Minibinder variants against a Streptomycetaceae helix-turn-helix DNA binding domain protein

The site on this helix-turn-helix DNA binding domain protein from Streptomycetaceae posed a mixed chemical problem. It offered a strand edge with backbone groups available for hydrogen bonding, a patch of aromatic and aliphatic side chains, and acidic residues alongside. A binder had to cover the nonpolar surface while leaving the polar groups with partners or access to water.

Target sequence: MREDDGPEAGGEEEAEPEICDLCGAVVSDSTEWYALVRDSSAIHAVESKYDGKRMLVGCSREHLEDLVEQYKRRPFVDAELWAGKIARVLRRHPEGVSEEDLARESGLTHEQIQRGVMWQNTEAQRWLEQHSPDEDDSPGGDQ

Starting binder, 65 residues: QEPFNFFEPGEQVRLPRRVMRRLRRLLGIPGRSPDILNDLIRLWLRTGNPEEFERLADYYERRYR

The predicted pose of the binder on its target:
């Protein structure tokens, strides 16, 4: 009986348990089910080849399969994806970026950039309509 | 008959937490190709050998910026 030989993986990994994306249960098994699905809102922090993909974790094959089917039914909106790619580049350049550099760094054509910006402006306008402004039309402020 | 491709939407894989943790770390390094994830996952699925997996993962970590 080798009780003190140290955990084969536990101590060094100090792994935080995964949480099932379907049910929220903490996965206590050291082996989990993983899949990638398409999601136009998902933008990878650094690698653009993973954009539009979301990694799902399931505590069982059945829960993961259910999640995959749910994501298959969700619409994939190209303009949303492009808006996210633009935002990532802009976050890396708080000083600003030329249109040429934006296209190069994002990998988008001019048309795709235009569509992504339009998507973002449409989302911002819907937000403003939902949060009715104070209706202050004064250009100078409250004086 | 297609080879396993983790990036094909809906492809499911069961991996030890330790293996997935290493893959996530590699994904966080700029310039890493999605192909290295497939290589590592395919190696794991074929061999189940942690030492071979870690050697290839270390090679990819050093080889890319």
């Amino acid at each position: 009986m080798r009780e003190d030989d140290g955990p084969e993986a536990g101590g060094e990994e100090e792994a935080e348990p995964e949480i099932c994306d379907l049910c929220g249960a903490v996965v206590s098994d050291s082996t989990e089910w993983y899949a990638l699905v398409r999601d136009s809102s998902a933008i990878h922090a650094v690698e653009s080849k993973y954009d539009g993909k979301r990694m799902l974790v399931g505590c069982s094959r059945e829960h993961l399969e259910d999640l995959v089917e749910q994501y298959k039914r969700r619409p994939f909106v190209d303009a949303e994806l492009w808006a996210g790619k633009i935002a990532r580049v802009l976050r890396r350049h708080p000083e600003g970026v030329s249109e040429e550099d934006l296209a190069r760094e994002s990998g988008l054509t001019h048309e795709q950039i235009q569509r992504g910006v339009m998507w973002q402006n449409t989302e911002a306008q819907r937000w403003l309509e939902q949060h009715s402004p104070d209706e202050d039309d004064s250009p100078g402020g409250d004086q | 008959q297609e080879p396993f491709n983790f990036f094909e939407p809906g492809e499911q894989v069961r991996l030890p937490r330790r293996v997935m943790r290493r893959l996530r770390r590699l994904l966080g390094i700029p310039g890493r190709s999605p192909d290295i994830l497939n290589d590592l996952i395919r190696l794991w699925l074929r061999t189940g050998n942690p030492e071979e997996f870690e050697r290839l993962a270390d090679y990819y970590e050093r080889r890319y910026r």

All structures and binding outcomes described here were computed, not measured.

In the starting model, binder Gly10, Val13 and Leu15 paired their backbones with target Leu36, Tyr34 and Glu32, respectively. Binder Phe6, Phe7, Met20 and Leu27 lay on the patch formed by target Tyr34, Leu36, Tyr50 and Met55, while binder Arg17 and Arg24 made salt bridges to target Glu32 and Glu18. Each variant was built by mutating the running best binder and was compared with it.

1. Methionine in place of Leu27, in the binder's first helix, gave a large predicted gain. Leucine had rested on target Tyr50. Methionine kept that contact and also reached target Met55, and its backbone made a hydrogen bond to target His44. Elsewhere, binder Leu37 settled against target Tyr50 and binder Arg21 left target Ala15. The longer, unbranched side chain probably spanned the nonpolar patch more easily. This variant became the running best.

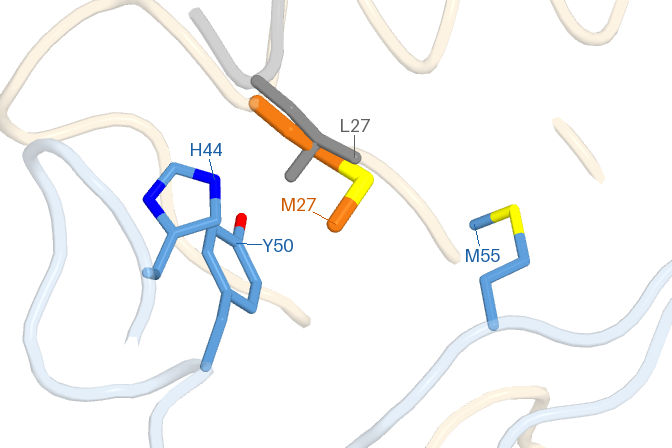
Methionine in place of Leu27 with target His44, Tyr50 and Met55, showing the old side chain in gray, the new one in orange and target residues in blue. In every panel, a dashed line is a polar contact in that particular model; some don't hold up in repeat predictions, and the text doesn't count them.

2. Proline in place of Arg14, in the binder's strand, was strongly disfavored by the calculation. Arginine had lain against target Thr31 and Trp33, whereas the variant could not be placed reliably on the target. Proline removed that long side chain and restricted the backbone between two residues that paired with the target strand, so lost packing and strand distortion were both plausible causes.

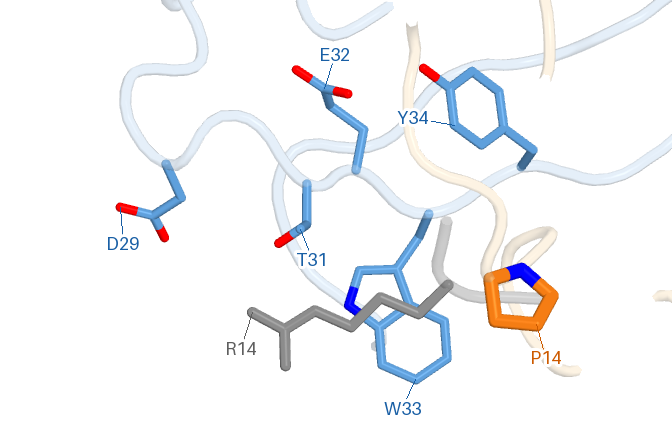
Proline in place of Arg14, laid onto the earlier design's pose, with target Asp29, Thr31 and Trp33.

3. Histidine in place of Gln12, just before the binder's strand, was predicted to impair binding severely. Glutamine had touched target Leu64, and histidine added target Trp33 and Glu65. New contacts also appeared elsewhere, including a hydrogen bond from the backbone of binder Arg32 to target Lys49. These additions did not explain the loss, although a rigid ring may have suited the position less well than a flexible amide.

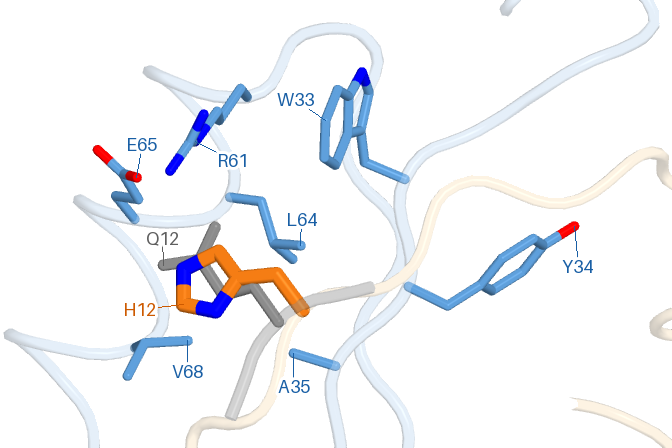
Histidine in place of Gln12, with target Trp33, Leu64 and Glu65.

4. Phenylalanine in place of Glu11, together with alanine in place of Arg14, produced a large predicted loss. Glu11, in the loop before the binder's strand, had only grazed target Tyr34, Ala35 and Leu36, while Arg14 had packed against target Thr31 and Trp33. No dependable model of the complex emerged. As in variant 2, removing the arginine may have mattered, but its effect could not be separated from that of the new phenylalanine.

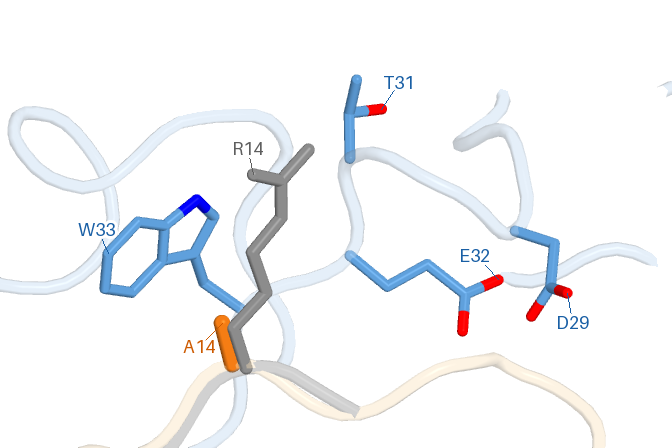
Alanine in place of Arg14, with target Asp29, Thr31, Glu32 and Trp33.

5. Arginine in place of Glu11 and valine in place of Arg32, both in binder loops, were together predicted to improve binding. Position 11 still only grazed the target strand, position 32 kept its backbone hydrogen bond to target Tyr50, and binder Arg17 lost its packing against target Ser30. The contacts therefore gave no clear reason for the gain. A positive charge at position 11 may have suited the acidic target, but neither mutation was tested alone. Both were carried into the running best.

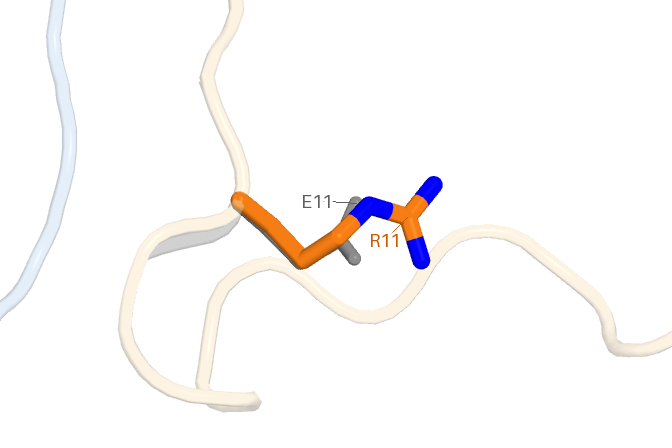
Arginine in place of Glu11, with no target residue close enough to be drawn.

6. Phenylalanine in place of Leu15, in the binder's strand, was predicted to be highly deleterious. Like leucine, it paired its backbone with target Glu32 and leaned on target Tyr34, and no contact was lost elsewhere. The cause was thus not evident from the contacts. One possibility was that the larger, flat ring fitted less comfortably beside the tyrosine.

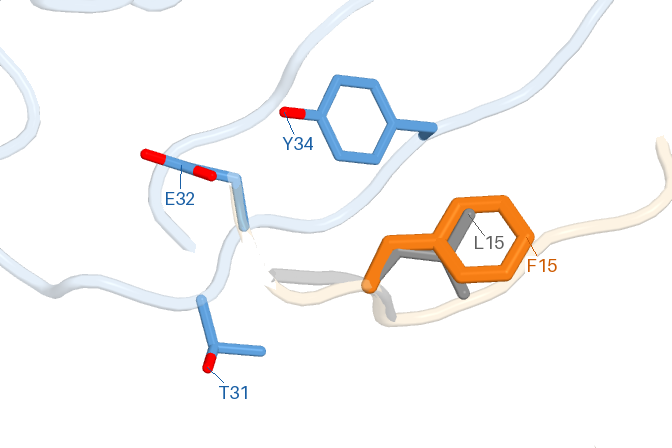
Phenylalanine in place of Leu15, with target Thr31, Glu32 and Tyr34.

7. The calculation strongly disfavored lysine in place of Phe7, in the binder's N-terminal loop. The ring had covered target Leu36 and Tyr50, whereas lysine merely brushed target Lys53. Binder Phe6 also lost its hold on target Tyr34, Ala35 and Leu36, and binder Phe4 moved onto part of that surface. Exchanging an aromatic group for a charge apparently cost local packing and rearranged the loop as well.

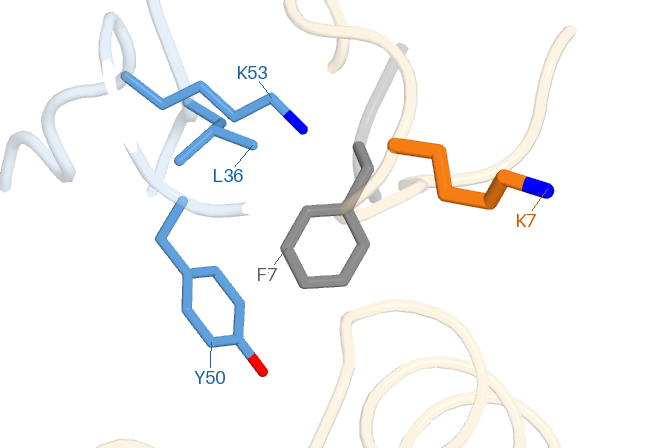
Lysine in place of Phe7, with target Leu36, Tyr50 and Lys53.

8. Isoleucine in place of Phe6, combined with asparagine in place of Arg18, was predicted to be very harmful. From the N-terminal loop, Phe6 had covered target Tyr34, Ala35, Leu36 and Met55, while Arg18, in the first helix, had no lasting target contact. The variant's position on the target was uncertain. Loss of the broad aromatic face seemed the likelier cause, though the pair also removed a positive charge.

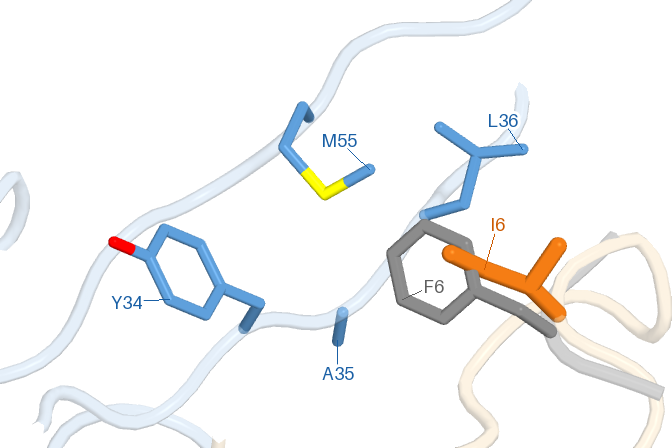
Isoleucine in place of Phe6, with target Tyr34, Ala35, Leu36 and Met55.

9. Alanine in place of Met20 and glutamate in place of Gly28, both in the first helix, brought a large predicted loss. Met20 had bridged target Tyr34 and Met55, and Gly28 had lightly touched target His44 and Val46. The calculation found no convincing bound arrangement. Alanine was probably too short to replace the methionine, and glutamate added bulk and negative charge near an acidic protein. Either could have been responsible.

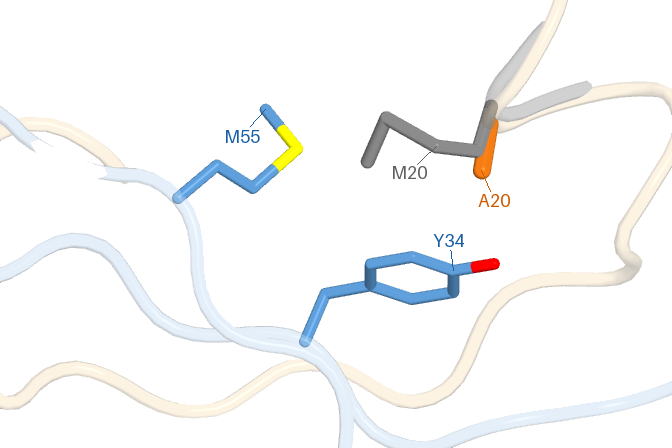
Alanine in place of Met20, with target Tyr34 and Met55.

10. Glycine in place of Leu15, with lysine in place of Arg17, was predicted to impair binding greatly. Leu15 had packed against target Tyr34. Arg17, at the start of the first helix, had formed a salt bridge with target Glu32 and hydrogen bonds to the backbone of target Val27 and Asp29. The variant had no reliable placement. Lysine retained the charge but lacked arginine's spread of hydrogen bond donors, while glycine removed a nonpolar side chain, so both may have contributed.

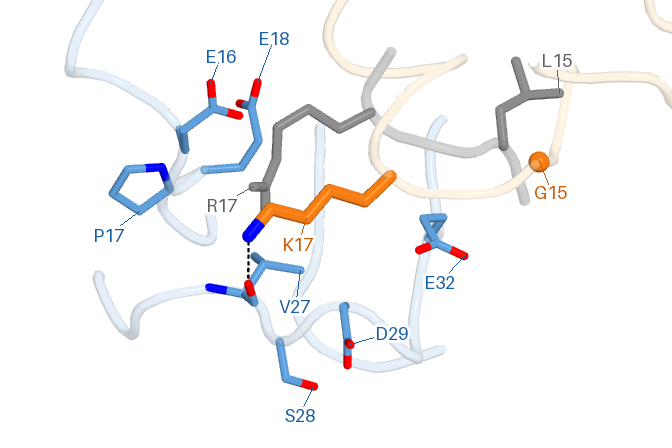
Lysine in place of Arg17 and glycine in place of Leu15, with target Glu18, Val27, Asp29 and Glu32.

11. Glutamate in place of Gln12 and asparagine in place of Leu15 were, as a pair, heavily disfavored by the calculation. The original residues had touched target Leu64 and Tyr34, respectively, and no trustworthy complex was obtained without them. Glutamate would have brought a like charge near target Glu65, and asparagine would have set a polar amide on an aromatic surface. Their separate effects remained unknown.

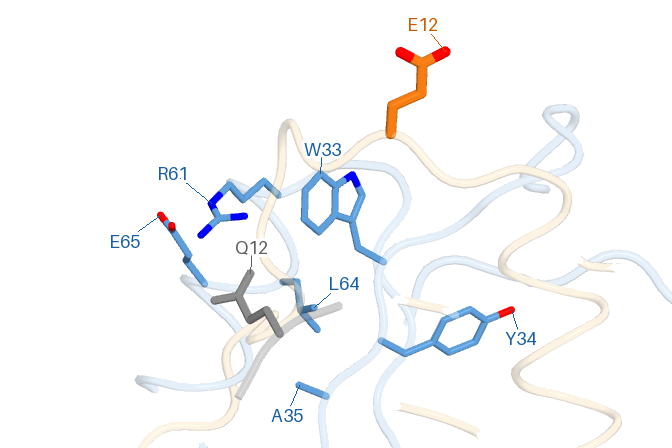
Glutamate in place of Gln12, laid onto the earlier design's pose, with target Trp33, Arg61, Leu64 and Glu65.

12. Asparagine in place of Leu45, in the binder's second helix, was predicted to be neutral. Neither side chain made a persistent contact with the target, which probably explained the tolerance. Along the binder's strand, packing against target Thr31 shifted from Pro16 to Arg14. The mutation was not carried forward.

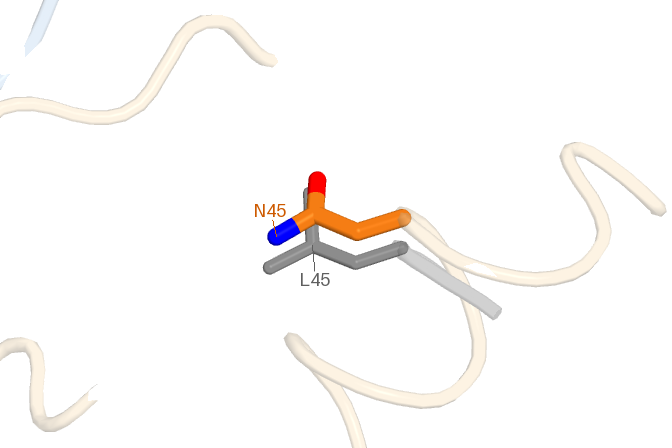
Asparagine in place of Leu45, with no target residue near enough to be drawn.

13. With arginine in place of Leu37, also in the second helix, the predicted loss was large. Leucine had rested against target Tyr50, and the variant could not be positioned with confidence. A long, charged side chain was probably hard to accommodate where this helix met the nonpolar patch, and it may also have disturbed the binder's own packing.

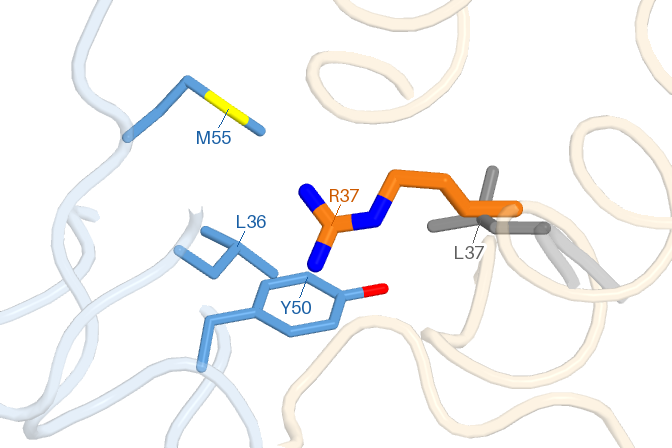
Arginine in place of Leu37, with target Leu36, Tyr50 and Met55.

14. Phenylalanine in place of Gln12 was predicted to be harmful. The ring kept glutamine's contact with target Leu64 and added target Trp33, Arg61, Glu65 and Val68, while binder Pro30 lost target Val46. As with histidine, touching more of the target brought no predicted benefit. The loss was smaller than with histidine, so size alone was an unlikely explanation, and glutamine's flexibility or hydrogen bonding may have mattered.

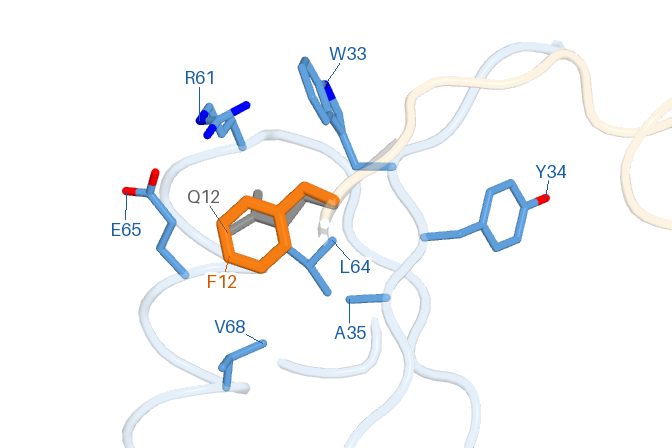
Phenylalanine in place of Gln12, with target Trp33, Arg61, Leu64, Glu65 and Val68.

15. Isoleucine in place of Leu37 was favored by the calculation. It made only slight contact with target Tyr50, against which leucine had packed, and binder Val32 and Pro34 lost their contacts with that tyrosine. Binder Pro30 moved from target Val46 to Glu47, and binder Arg17 regained its packing against target Ser30. These exchanges did not clearly explain the gain, but a differently branched, still nonpolar side chain may have let the neighboring loop settle better. This variant became the running best.

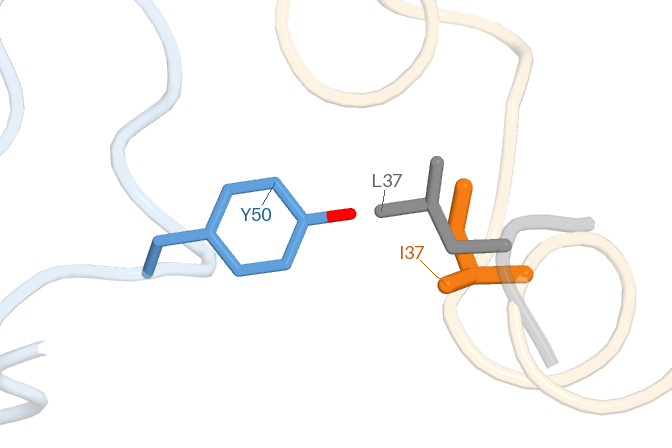
Isoleucine in place of Leu37, with target Tyr50.

16. Valine in place of Glu8, in the N-terminal loop, was predicted to be strongly deleterious. Glutamate had scarcely reached target Leu36, yet the variant yielded no reliable complex. Direct contacts did not account for this. Valine may have altered the shape of the loop that presented binder Phe6 and Phe7 to the target.

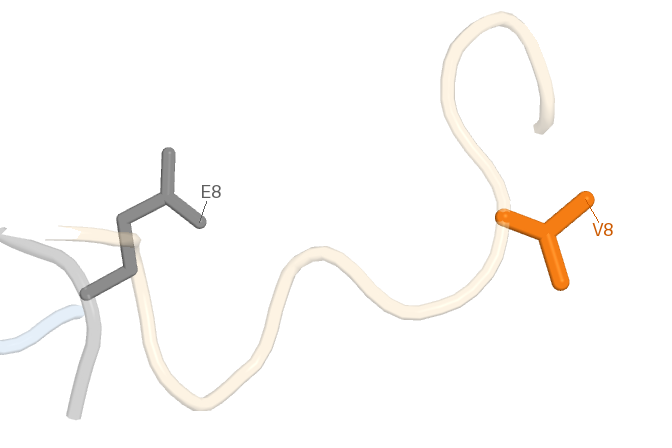
Valine in place of Glu8, laid onto the earlier design's pose, with no target residue close enough to be drawn.

17. Tryptophan in place of Pro16, where the binder's strand met its first helix, led to a large predicted loss. Proline had sat against target Thr31, and the variant's binding mode was left unresolved. The rigid proline ring may have helped to orient binder Leu15 and Arg17, and the bulky indole could also have crowded the junction.

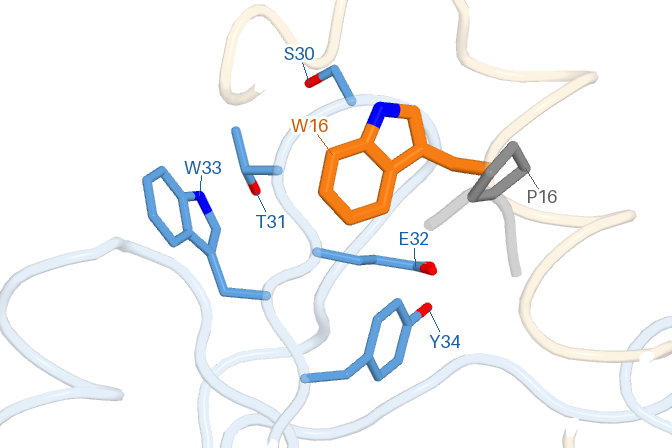
Tryptophan in place of Pro16, with target Ser30, Thr31 and Glu32.

18. Histidine in place of Ser33, in the loop before the second helix, was predicted to be harmless but no help. Serine had skimmed target Lys49 and Tyr50. Histidine packed against target Glu47 and Lys49, hydrogen bonded to that lysine, and bonded through its backbone to target Tyr50. Binder Val32 and Pro34 regained the tyrosine, but binder Pro30 lost target Glu47 and Lys49. The loop seemed to have traded one set of contacts for another, and the running best was unchanged.

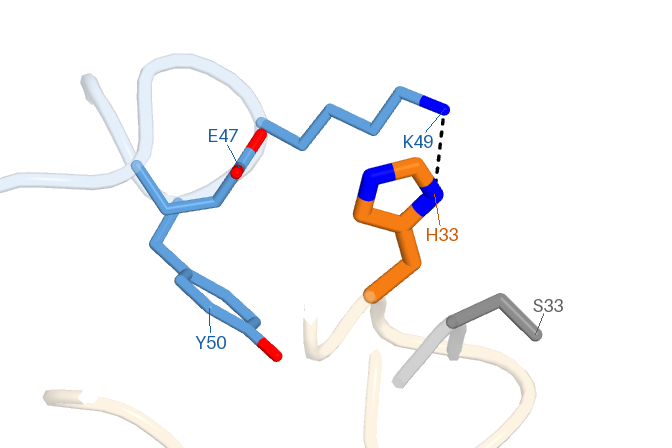
Histidine in place of Ser33, with target Glu47, Lys49 and Tyr50.

19. Glycine in place of Met20, in the first helix, was predicted to impair binding severely. Methionine had lain across target Tyr34 and Met55, and without it no credible bound structure was found. Together with variant 9, this suggested a need for a substantial nonpolar side chain here, although glycine may also have weakened the helix.

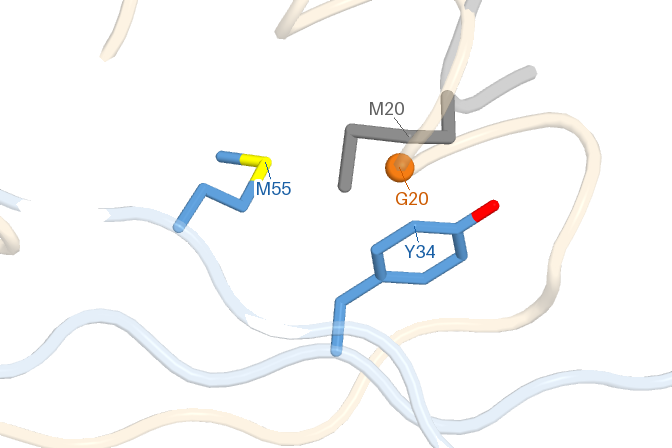
Glycine in place of Met20, with target Tyr34 and Met55.

The overall best was variant 15, which carried arginine in place of Glu11, methionine in place of Leu27, valine in place of Arg32 and isoleucine in place of Leu37. It showed a large predicted gain over the start, and its interface was modelled with confidence.

Final binder: QEPFNFFEPGRQVRLPRRVMRRLRRLMGIPGVSPDIINDLIRLWLRTGNPEEFERLADYYERRYR

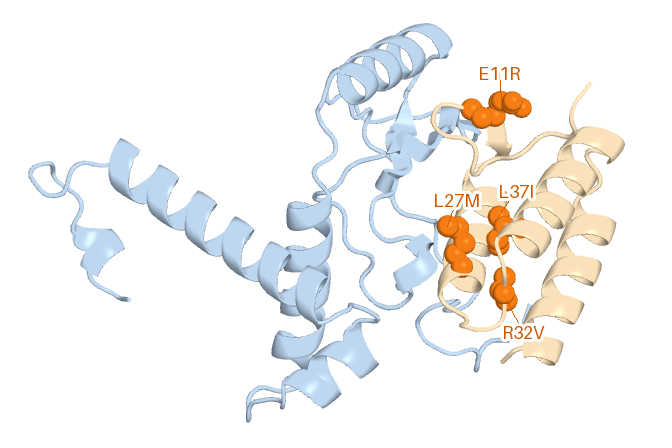
The whole final complex, with the target in pale blue, the binder in pale orange and the side chains that differ from the start as orange spheres.

Taken together, the predictions favored a binder that paired with the target's strand edge through the backbones of Gly10, Val13 and Leu15. Along that segment they preferred glutamine at binder position 12, which hydrogen bonded to target Glu65 in the final model, followed by arginine at 14, leucine at 15 and proline at 16. Over target Tyr34, Leu36, Tyr50 and Met55, they favored aromatic rings at binder positions 6 and 7 and flexible methionines at 20 and 27, with isoleucine nearby at 37. Binder Arg17 and Arg24 met the target's acidic groups. The evidence for binder positions 6, 11, 17 and 32 came only from paired mutations, and Arg24 was never varied.

The predictions argued against a positive charge at binder position 7 or 37, aromatic rings at 12, 15 or 16, proline at 14, valine at 8 and a very small residue at 20. Additional contacts did not reliably bring a predicted gain, and the single mutations that were favored both changed the shape of a nonpolar side chain near target Tyr50 while keeping it nonpolar.